# Design review: a minibinder against an Acidobacteriota Roadblock/LC7 protein

The target is a Roadblock/LC7 domain-containing protein from an Acidobacteriota bacterium.

Target sequence: MPDFNMVIYEEDLIQLEKSLGGLQEEANARFVFLIDRSGQQLGCVGDTEALDTTSLSALTAGNVAATEGLAQLIGETNFASLFHEGKRDNLHITLINRDAILLVAFDERSSLGLVRLRVAQATETIGSTLAEISRRQKERRAGDNGGASPLPEITDEDIDSLFSD

Starting binder sequence: QREIYLFSEEQQDKMSKIYRDFLAAVSKSEKKFEKVLEKFYKFLKEVGSAELSAAATINFVAFVKAVGAPKELLDLFRDSLKEFRRQ

Co-folded model of the target and the binder:
């Protein structure tokens, strides 16, 4: 029997987005993403109009997955964060409660030190929000049930679209 | 109103492992990639939600494309996904 799945509703999405916006402002970040470990975007704020956010979210989840494999090879439980230093932009990536990934992009208007400080503060808030959502959904999920068919209305044309450029 | 279906921790662990297995397989052979796809389709069957199955499919296809998988593997994935849907 499959596990019932939780749903993040509009009021919780608004709360998460508010937390991301606060982080973006306080860290002087270009943009911030909240992504689950399957690559699904949970929220984003900031300068994202020119981004392929689907690819960014999927690659970030893959990055974390690869890093978990690296941790296993050297006998580490996990890594608290990842930092990618670029020529102009930097990425700080943190795992929250094994549920979500927080990605912060910043440039020379900020610093790794400031970003680390604000991320630590935001992680507490976001982690608490996600935990509360999980708690409420465990109380409710007895009545919810997904369909039997994994991909019931998707056509061959829909599938071709996923693979097109 | 907006809704996001949340994967359970166990489902996220499985997807994370599928991503890792793909990265290990992508430069090897079509047979190794096909084994990763088998794990992915098993995961879709276990998910129990059309919404989550669609999300996982969108995300995994996006990942395979974004890491620069060869056209041969992308074509194989596309064709096998069509076959899986028909079942």
């Amino acid at each position: 029997m499959p596990d019932f799945n939780m749903v993040i509703y509009e009021e919780d999405l608004i709360q998460l987005e508010k937390s991301l916006g606060g982080l973006q402002e306080e860290a002087n970040a270009r943009f911030v993403f909240l992504i689950d470990r399957s690559g699904q975007q949970l929220g984003c704020v900031g300068d994202t109009e020119a981004l392929d956010t689907t690819s960014l979210s999927a690659l970030t989840a893959g990055n974390v997955a690869a890093t978990e494999g690296l941790a296993q090879l050297i006998g580490e439980t996990n890594f608290a964060s990842l930092f990618h230093e670029g020529k102009r932009d930097n990425l700080h990536i943190t795992l929250i409660n094994r549920d979500a990934i927080l990605l912060v992009a910043f440039d020379e208007r900020s610093s790794l030190g400031l970003v680390r400080l604000r991320v630590a503060q935001a992680t507490e808030t976001i982690g608490s929000t996600l935990a509360e959502i999980s708690r409420r959904q465990k109380e409710r999920r007895a009545g919810d049930n997904g369909g039997a068919s994994p991909l019931p209305e998707i056509t061959d044309e829909d599938i071709d679209s996923l693979f097109s450029d | 109103q907006r809704e996001i279906y949340l994967f359970s921790e166990e489902q996220q662990d499985k997807m994370s492992k599928i991503y890792r297995d793909f990265l290990a397989a992508v430069s090897k052979s079509e047979k190794k990639f096909e084994k990763v796809l088998e794990k992915f389709y098993k995961f879709l069957k276990e998910v129990g939600s059309a919404e989550l199955s669609a999300a996982a499919t969108i995300n995994f296809v996006a990942f395979v494309k974004a890491v620069g998988a060869p056209k041969e593997l992308l074509d194989l994935f596309r064709d096998s996904l069509k076959e899986f849907r028909r079942q």

Nothing here has been measured: all structures and effects on binding are a model's predictions.

1. The first step, F7->N + F77->G, changes binder loop residue F7, which rests on target S38, and F77 in helix 4, which meets target F163. The pair is predicted to be severely damaging, and the starting design remains the incumbent. The model cannot place the mutant with confidence. Both aromatic rings are gone, and glycine may destabilize the helix, but neither mutation can be blamed alone.

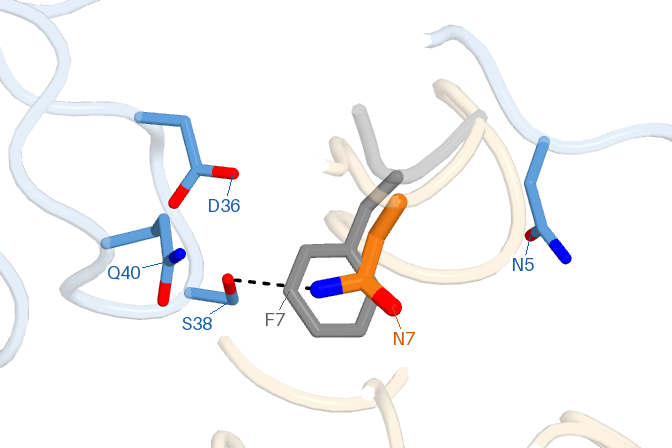
F7->N beside target N5, D36, S38 and Q40, with the old side chain gray, the new one orange and target residues blue. In every panel, a dashed line is a polar contact in that particular model; some don't hold up in repeat predictions, and the text doesn't count them.

2. In Y19->T + F63->L, the original tyrosine hydrogen-bonds to the backbone of target S38 and covers A61 and G62, while the phenylalanine lies against target A58 and G62. The change is predicted to be tolerated, and the incumbent stays. T19 touches target A65, and L63 meets target A58 and L59. These nonpolar contacts may offset the lost ones.

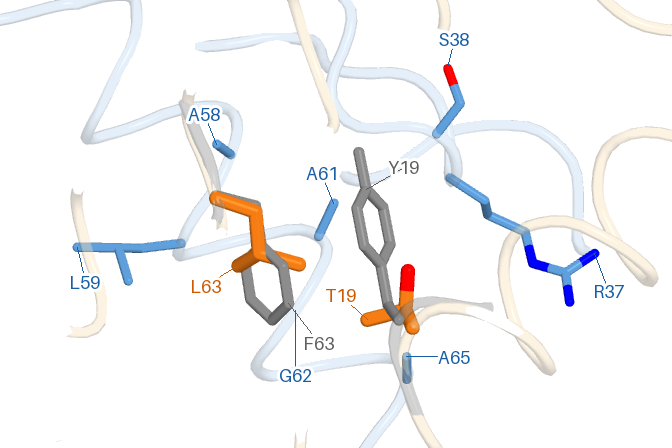
Y19->T + F63->L among target S38, A58, L59, A61, G62 and A65.

3. E3->I + S53->Q alters a strand residue lying on target V7 and Y9 and a helix 3 serine that grazes target L151. The model predicts that both together are tolerated; neither is kept. I3 retains target Y9, and Q53 finds no lasting partner, so the pair seems to add no useful packing.

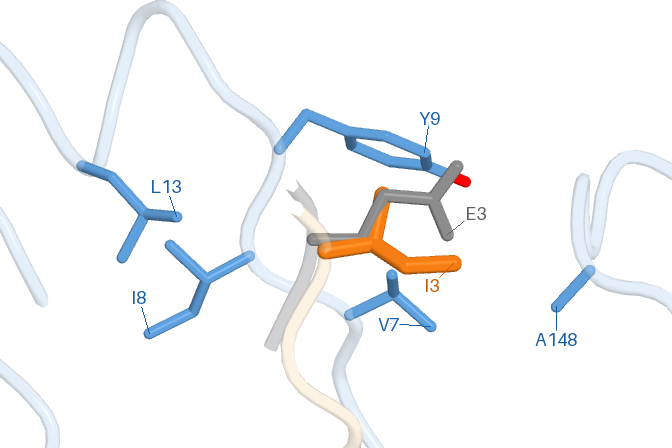
E3->I near target V7, I8 and Y9.

4. L44->D places a charge in helix 2, where the leucine has no persistent target contact. The predicted effect is neutral, leaving the incumbent in place. Aspartate also stays clear of the target, which probably explains the indifference, although some packing shifts elsewhere.

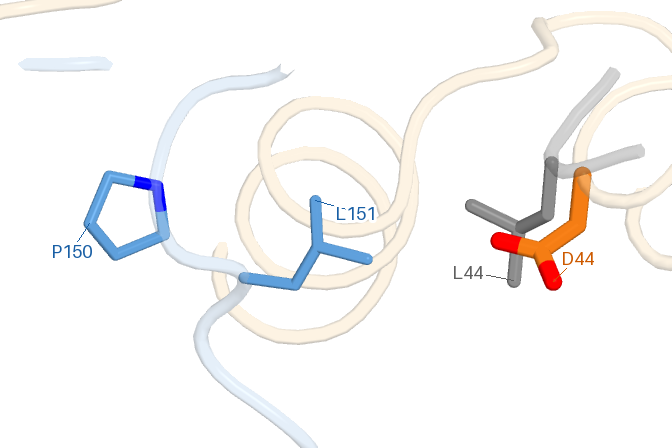
L44->D with target P150 and L151.

5. Binder E10 sits near the like-charged target D3, and E10->R reverses its charge. This is predicted to be tolerated, without gain, and is not retained. The arginine only brushes D3 and forms no salt bridge, suggesting that the original repulsion matters little.

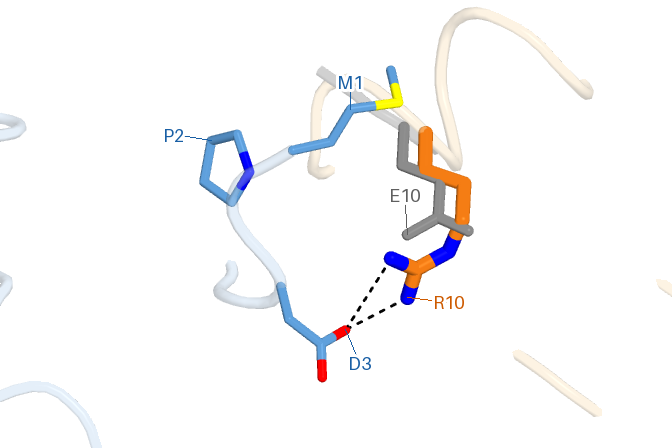
E10->R beside target M1, P2 and D3.

6. Next comes L6->Q + M15->L + F63->L. Binder L6 touches target M6 and I8 and bonds through its backbone to target N5 and M6; M15 meets target S38, and F63 target A58 and G62. The set is predicted to be tolerated, and the incumbent stands. Q6 loses only the N5 bond, L15 keeps S38, and L63 trades G62 for target L59. Preserved backbone pairing may cushion the change.

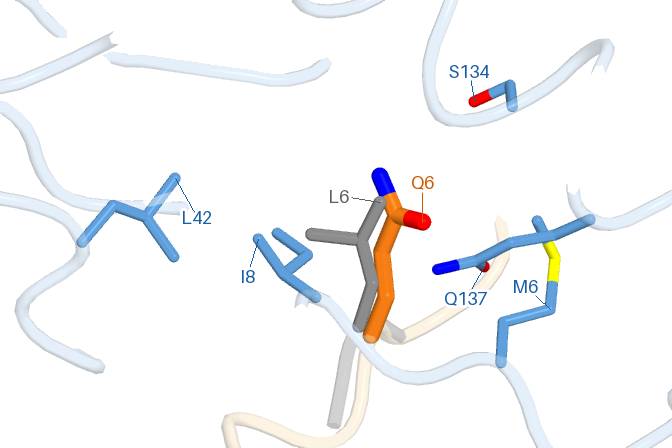
L6->Q near target M6, I8 and L42.

7. L6->I + Q11->F + F63->L revisits two of those sites and replaces a glutamine that hydrogen-bonds to target N5. The prediction is again neutral, so nothing carries forward. I6 adds target L42, F11 meets target F4 and S38, and L63 keeps the phenylalanine's partners. Losses, including binder R2's salt bridge to target E10, may cancel the extra packing.

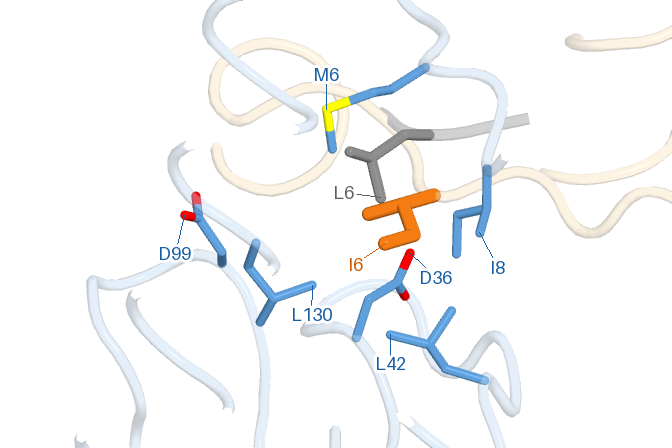
L6->I among target M6, I8, D36 and L42.

8. Q12->L replaces a helix 1 glutamine that leans on target R37 and hydrogen-bonds to the backbones of target R37 and D99. The mutation is predicted to be advantageous and enters the incumbent. Leucine nestles against target D36, R37, S38 and D99. Even polar residues offer carbon surfaces, and covering them apparently outweighs losing the glutamine's bonds and other polar links to target N5 and R98.

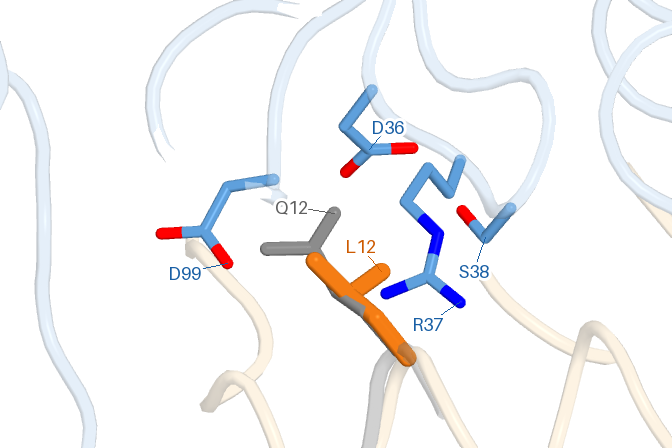
Q12->L with target D36, R37, S38 and D99.

9. With L12 in place, F7->K + L81->Y changes residues touching target S38 and I159, respectively. The pair is predicted to be damaging and is dropped. Locally it looks attractive: K7 forms a salt bridge with target D36 and a hydrogen bond with S38, while Y81 adds target F163. However, binder R2 loses its backbone bonds to target E10, which may cost more.

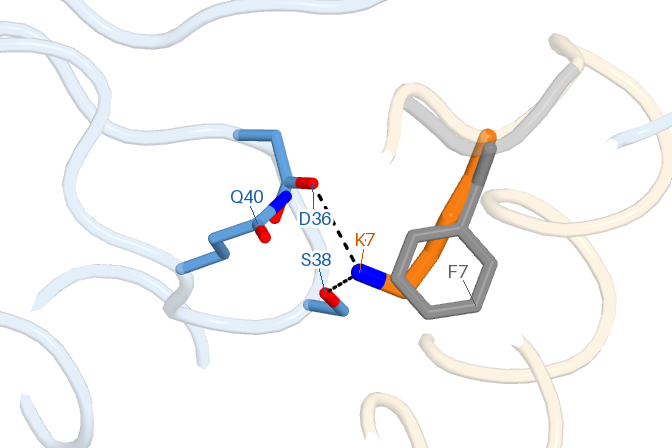
F7->K beside target D36, S38 and Q40.

10. R2->L acts on that arginine, which pairs its backbone with target E10, lies on L13 and forms salt bridges with E10 and E17. The model predicts a damaging effect, so R2 stays. Leucine merely skims target I8 and Y9, and the adjoining binder strand loses packing. The arginine's charge probably holds the end of this strand against the acidic target helix.

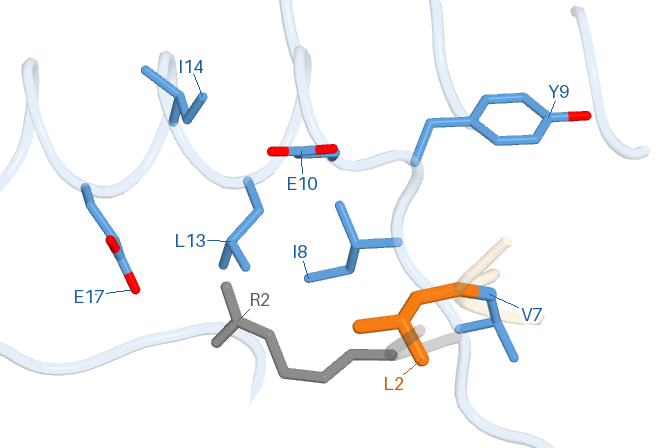
R2->L near target I8, Y9, E10, L13 and E17.

11. E9->S + M15->F changes two helix 1 residues: E9 touches target R98 close to the like-charged D99, and M15 rests on target S38. Predicted to be advantageous, the pair joins the incumbent. S9 hydrogen-bonds to target R98 and D99 and pairs its backbone with target P2, while F15 keeps S38. Exchanging repulsion for hydrogen bonds is a plausible cause, though the ring may also contribute.

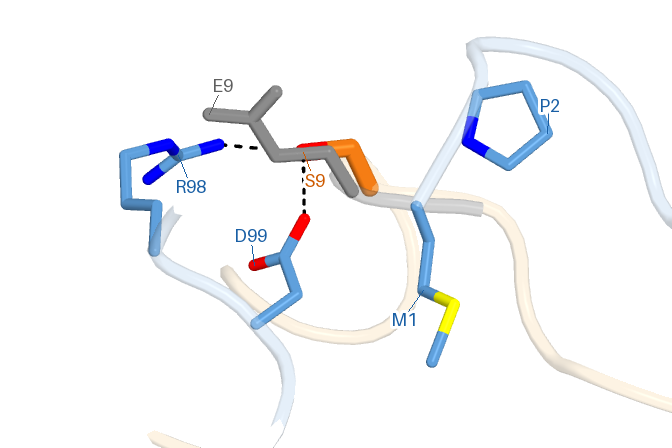
E9->S with target M1, P2, R98 and D99.

12. In S8->T + A55->T + A66->K, the loop serine touches target D3 and F4; on helix 3, A55 scarcely reaches target Q40 and A66 meets target L59. The combination is predicted to be advantageous, and all three carry forward. T8 adds target N5, T55 settles on Q40, and K66 lies along target S55 and L59 while forming a salt bridge with D52. The larger side chains seem to fill available space, but their shares cannot be separated.

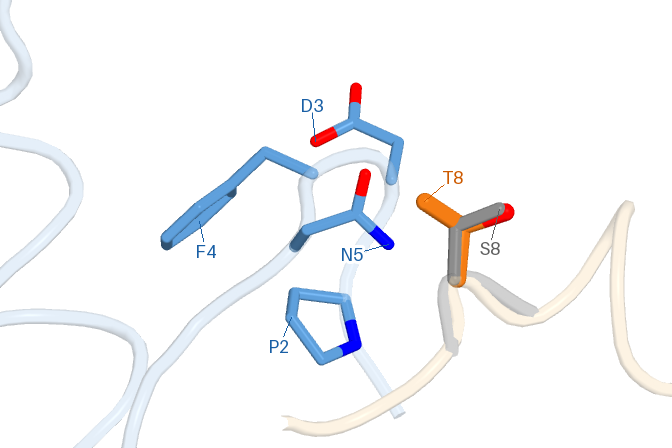
S8->T beside target P2, D3, F4 and N5.

13. L6->F + F7->Y + L81->H changes L6, now against target M1, M6 and I8; F7, on target S38; and L81, now on target I159 and F163. A damaging effect is predicted, and the incumbent holds. F6 spreads onto target P2, D36 and L42, Y7 keeps S38, and H81 loses F163. A more polar residue may suit that hydrophobic patch poorly, or the larger loop residues may crowd their site.

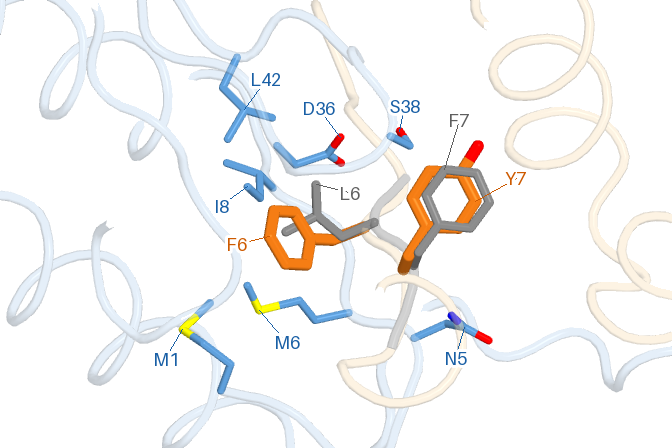
L6->F + F7->Y among target M1, M6, I8, D36, S38 and L42.

14. E3->D + L6->I + F84->Y alters the same leucine along with E3, on target V7 and Y9, and F84, on target P150 and L151. This set is predicted to be damaging and is discarded. D3 gains a hydrogen bond to the backbone of target E10, but I6 loses target M1 and N5, and Y84 loses P150. Binder R2 also gives up its backbone bonds to E10, a possible cause shared with step 9.

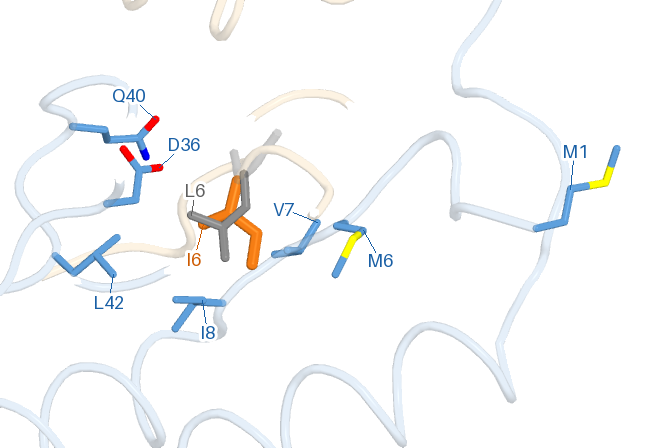
L6->I near target M1, M6, I8 and L42.

15. In K45->M + V67->I + R86->M, the first two residues lightly touch target P150 and L59, respectively, and R86 forms a salt bridge with target D156. The mutations are predicted to be tolerated but are not adopted. M45 rests on P150, I67 remains marginal, and M86 leaves the target. The bridge may be dispensable, or the new packing may compensate.

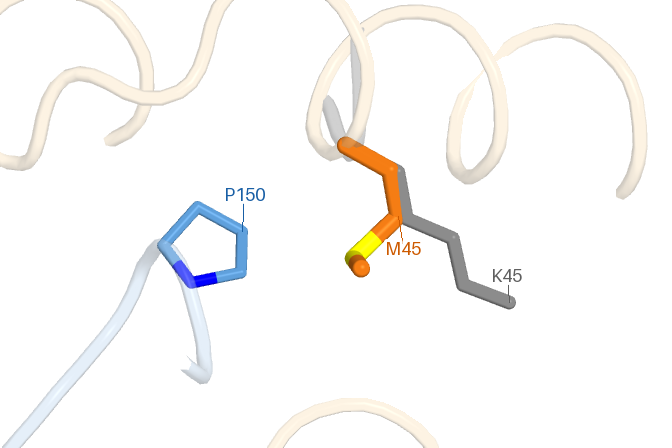
K45->M beside target P150.

16. E3->I alone replaces the glutamate lying on target V7 and Y9. It is predicted to be tolerated, and the incumbent is unchanged. As in step 3, isoleucine keeps only Y9, suggesting that neither the charge nor the V7 contact is essential here.

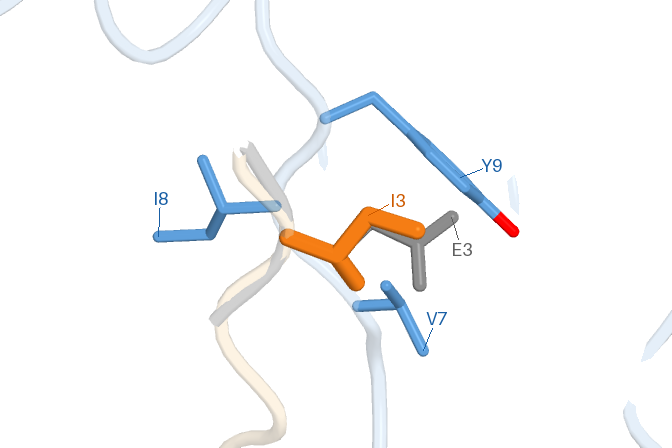
E3->I with target V7, I8 and Y9.

The best design is the incumbent from step 12, carrying S8->T + E9->S + Q12->L + M15->F + A55->T + A66->K. Together these mutations are predicted to be strongly advantageous relative to the start, and the interface is modelled with confidence.

Final binder sequence: QREIYLFTSEQLDKFSKIYRDFLAAVSKSEKKFEKVLEKFYKFLKEVGSAELSATATINFVAFVKKVGAPKELLDLFRDSLKEFRRQ

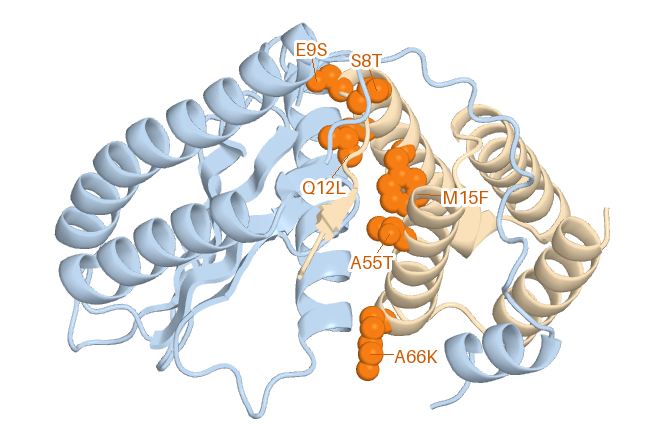
The final complex, with the target pale blue, the binder pale orange and side chains that differ from the start as orange spheres.

The predictions favor a binder whose N-terminal segment pairs with the target's backbone, through R2, I4 and L6 against target E10, I8 and M6. Arginine suits position 2, facing target E10 and E17, while position 3 accepts glutamate or isoleucine. In helix 1, leucine at 12, against target R37 and S38, is the only gain isolated to one mutation. Favored as groups are a small hydrogen-bonding residue at 9 with phenylalanine at 15, and threonines at 8 and 55 with a lysine at 66 reaching target D52.

Binder Y19 and F63 cover the small residues of the target helix around A58 and G62, although threonine and leucine together serve about as well. Hydrophobic binder residues V61, L74, F77, L81 and F84 receive the target's C-terminal stretch, including P150, L151, I159 and F163.

The predictions argue against leucine at position 2, against combinations that break that position's backbone pairing, and against removing the F7 and F77 rings together. Every set that changes F7 or L81 is predicted to be damaging, though neither is varied alone. New local contacts are worth checking against the whole interface, since they can accompany a poorer design.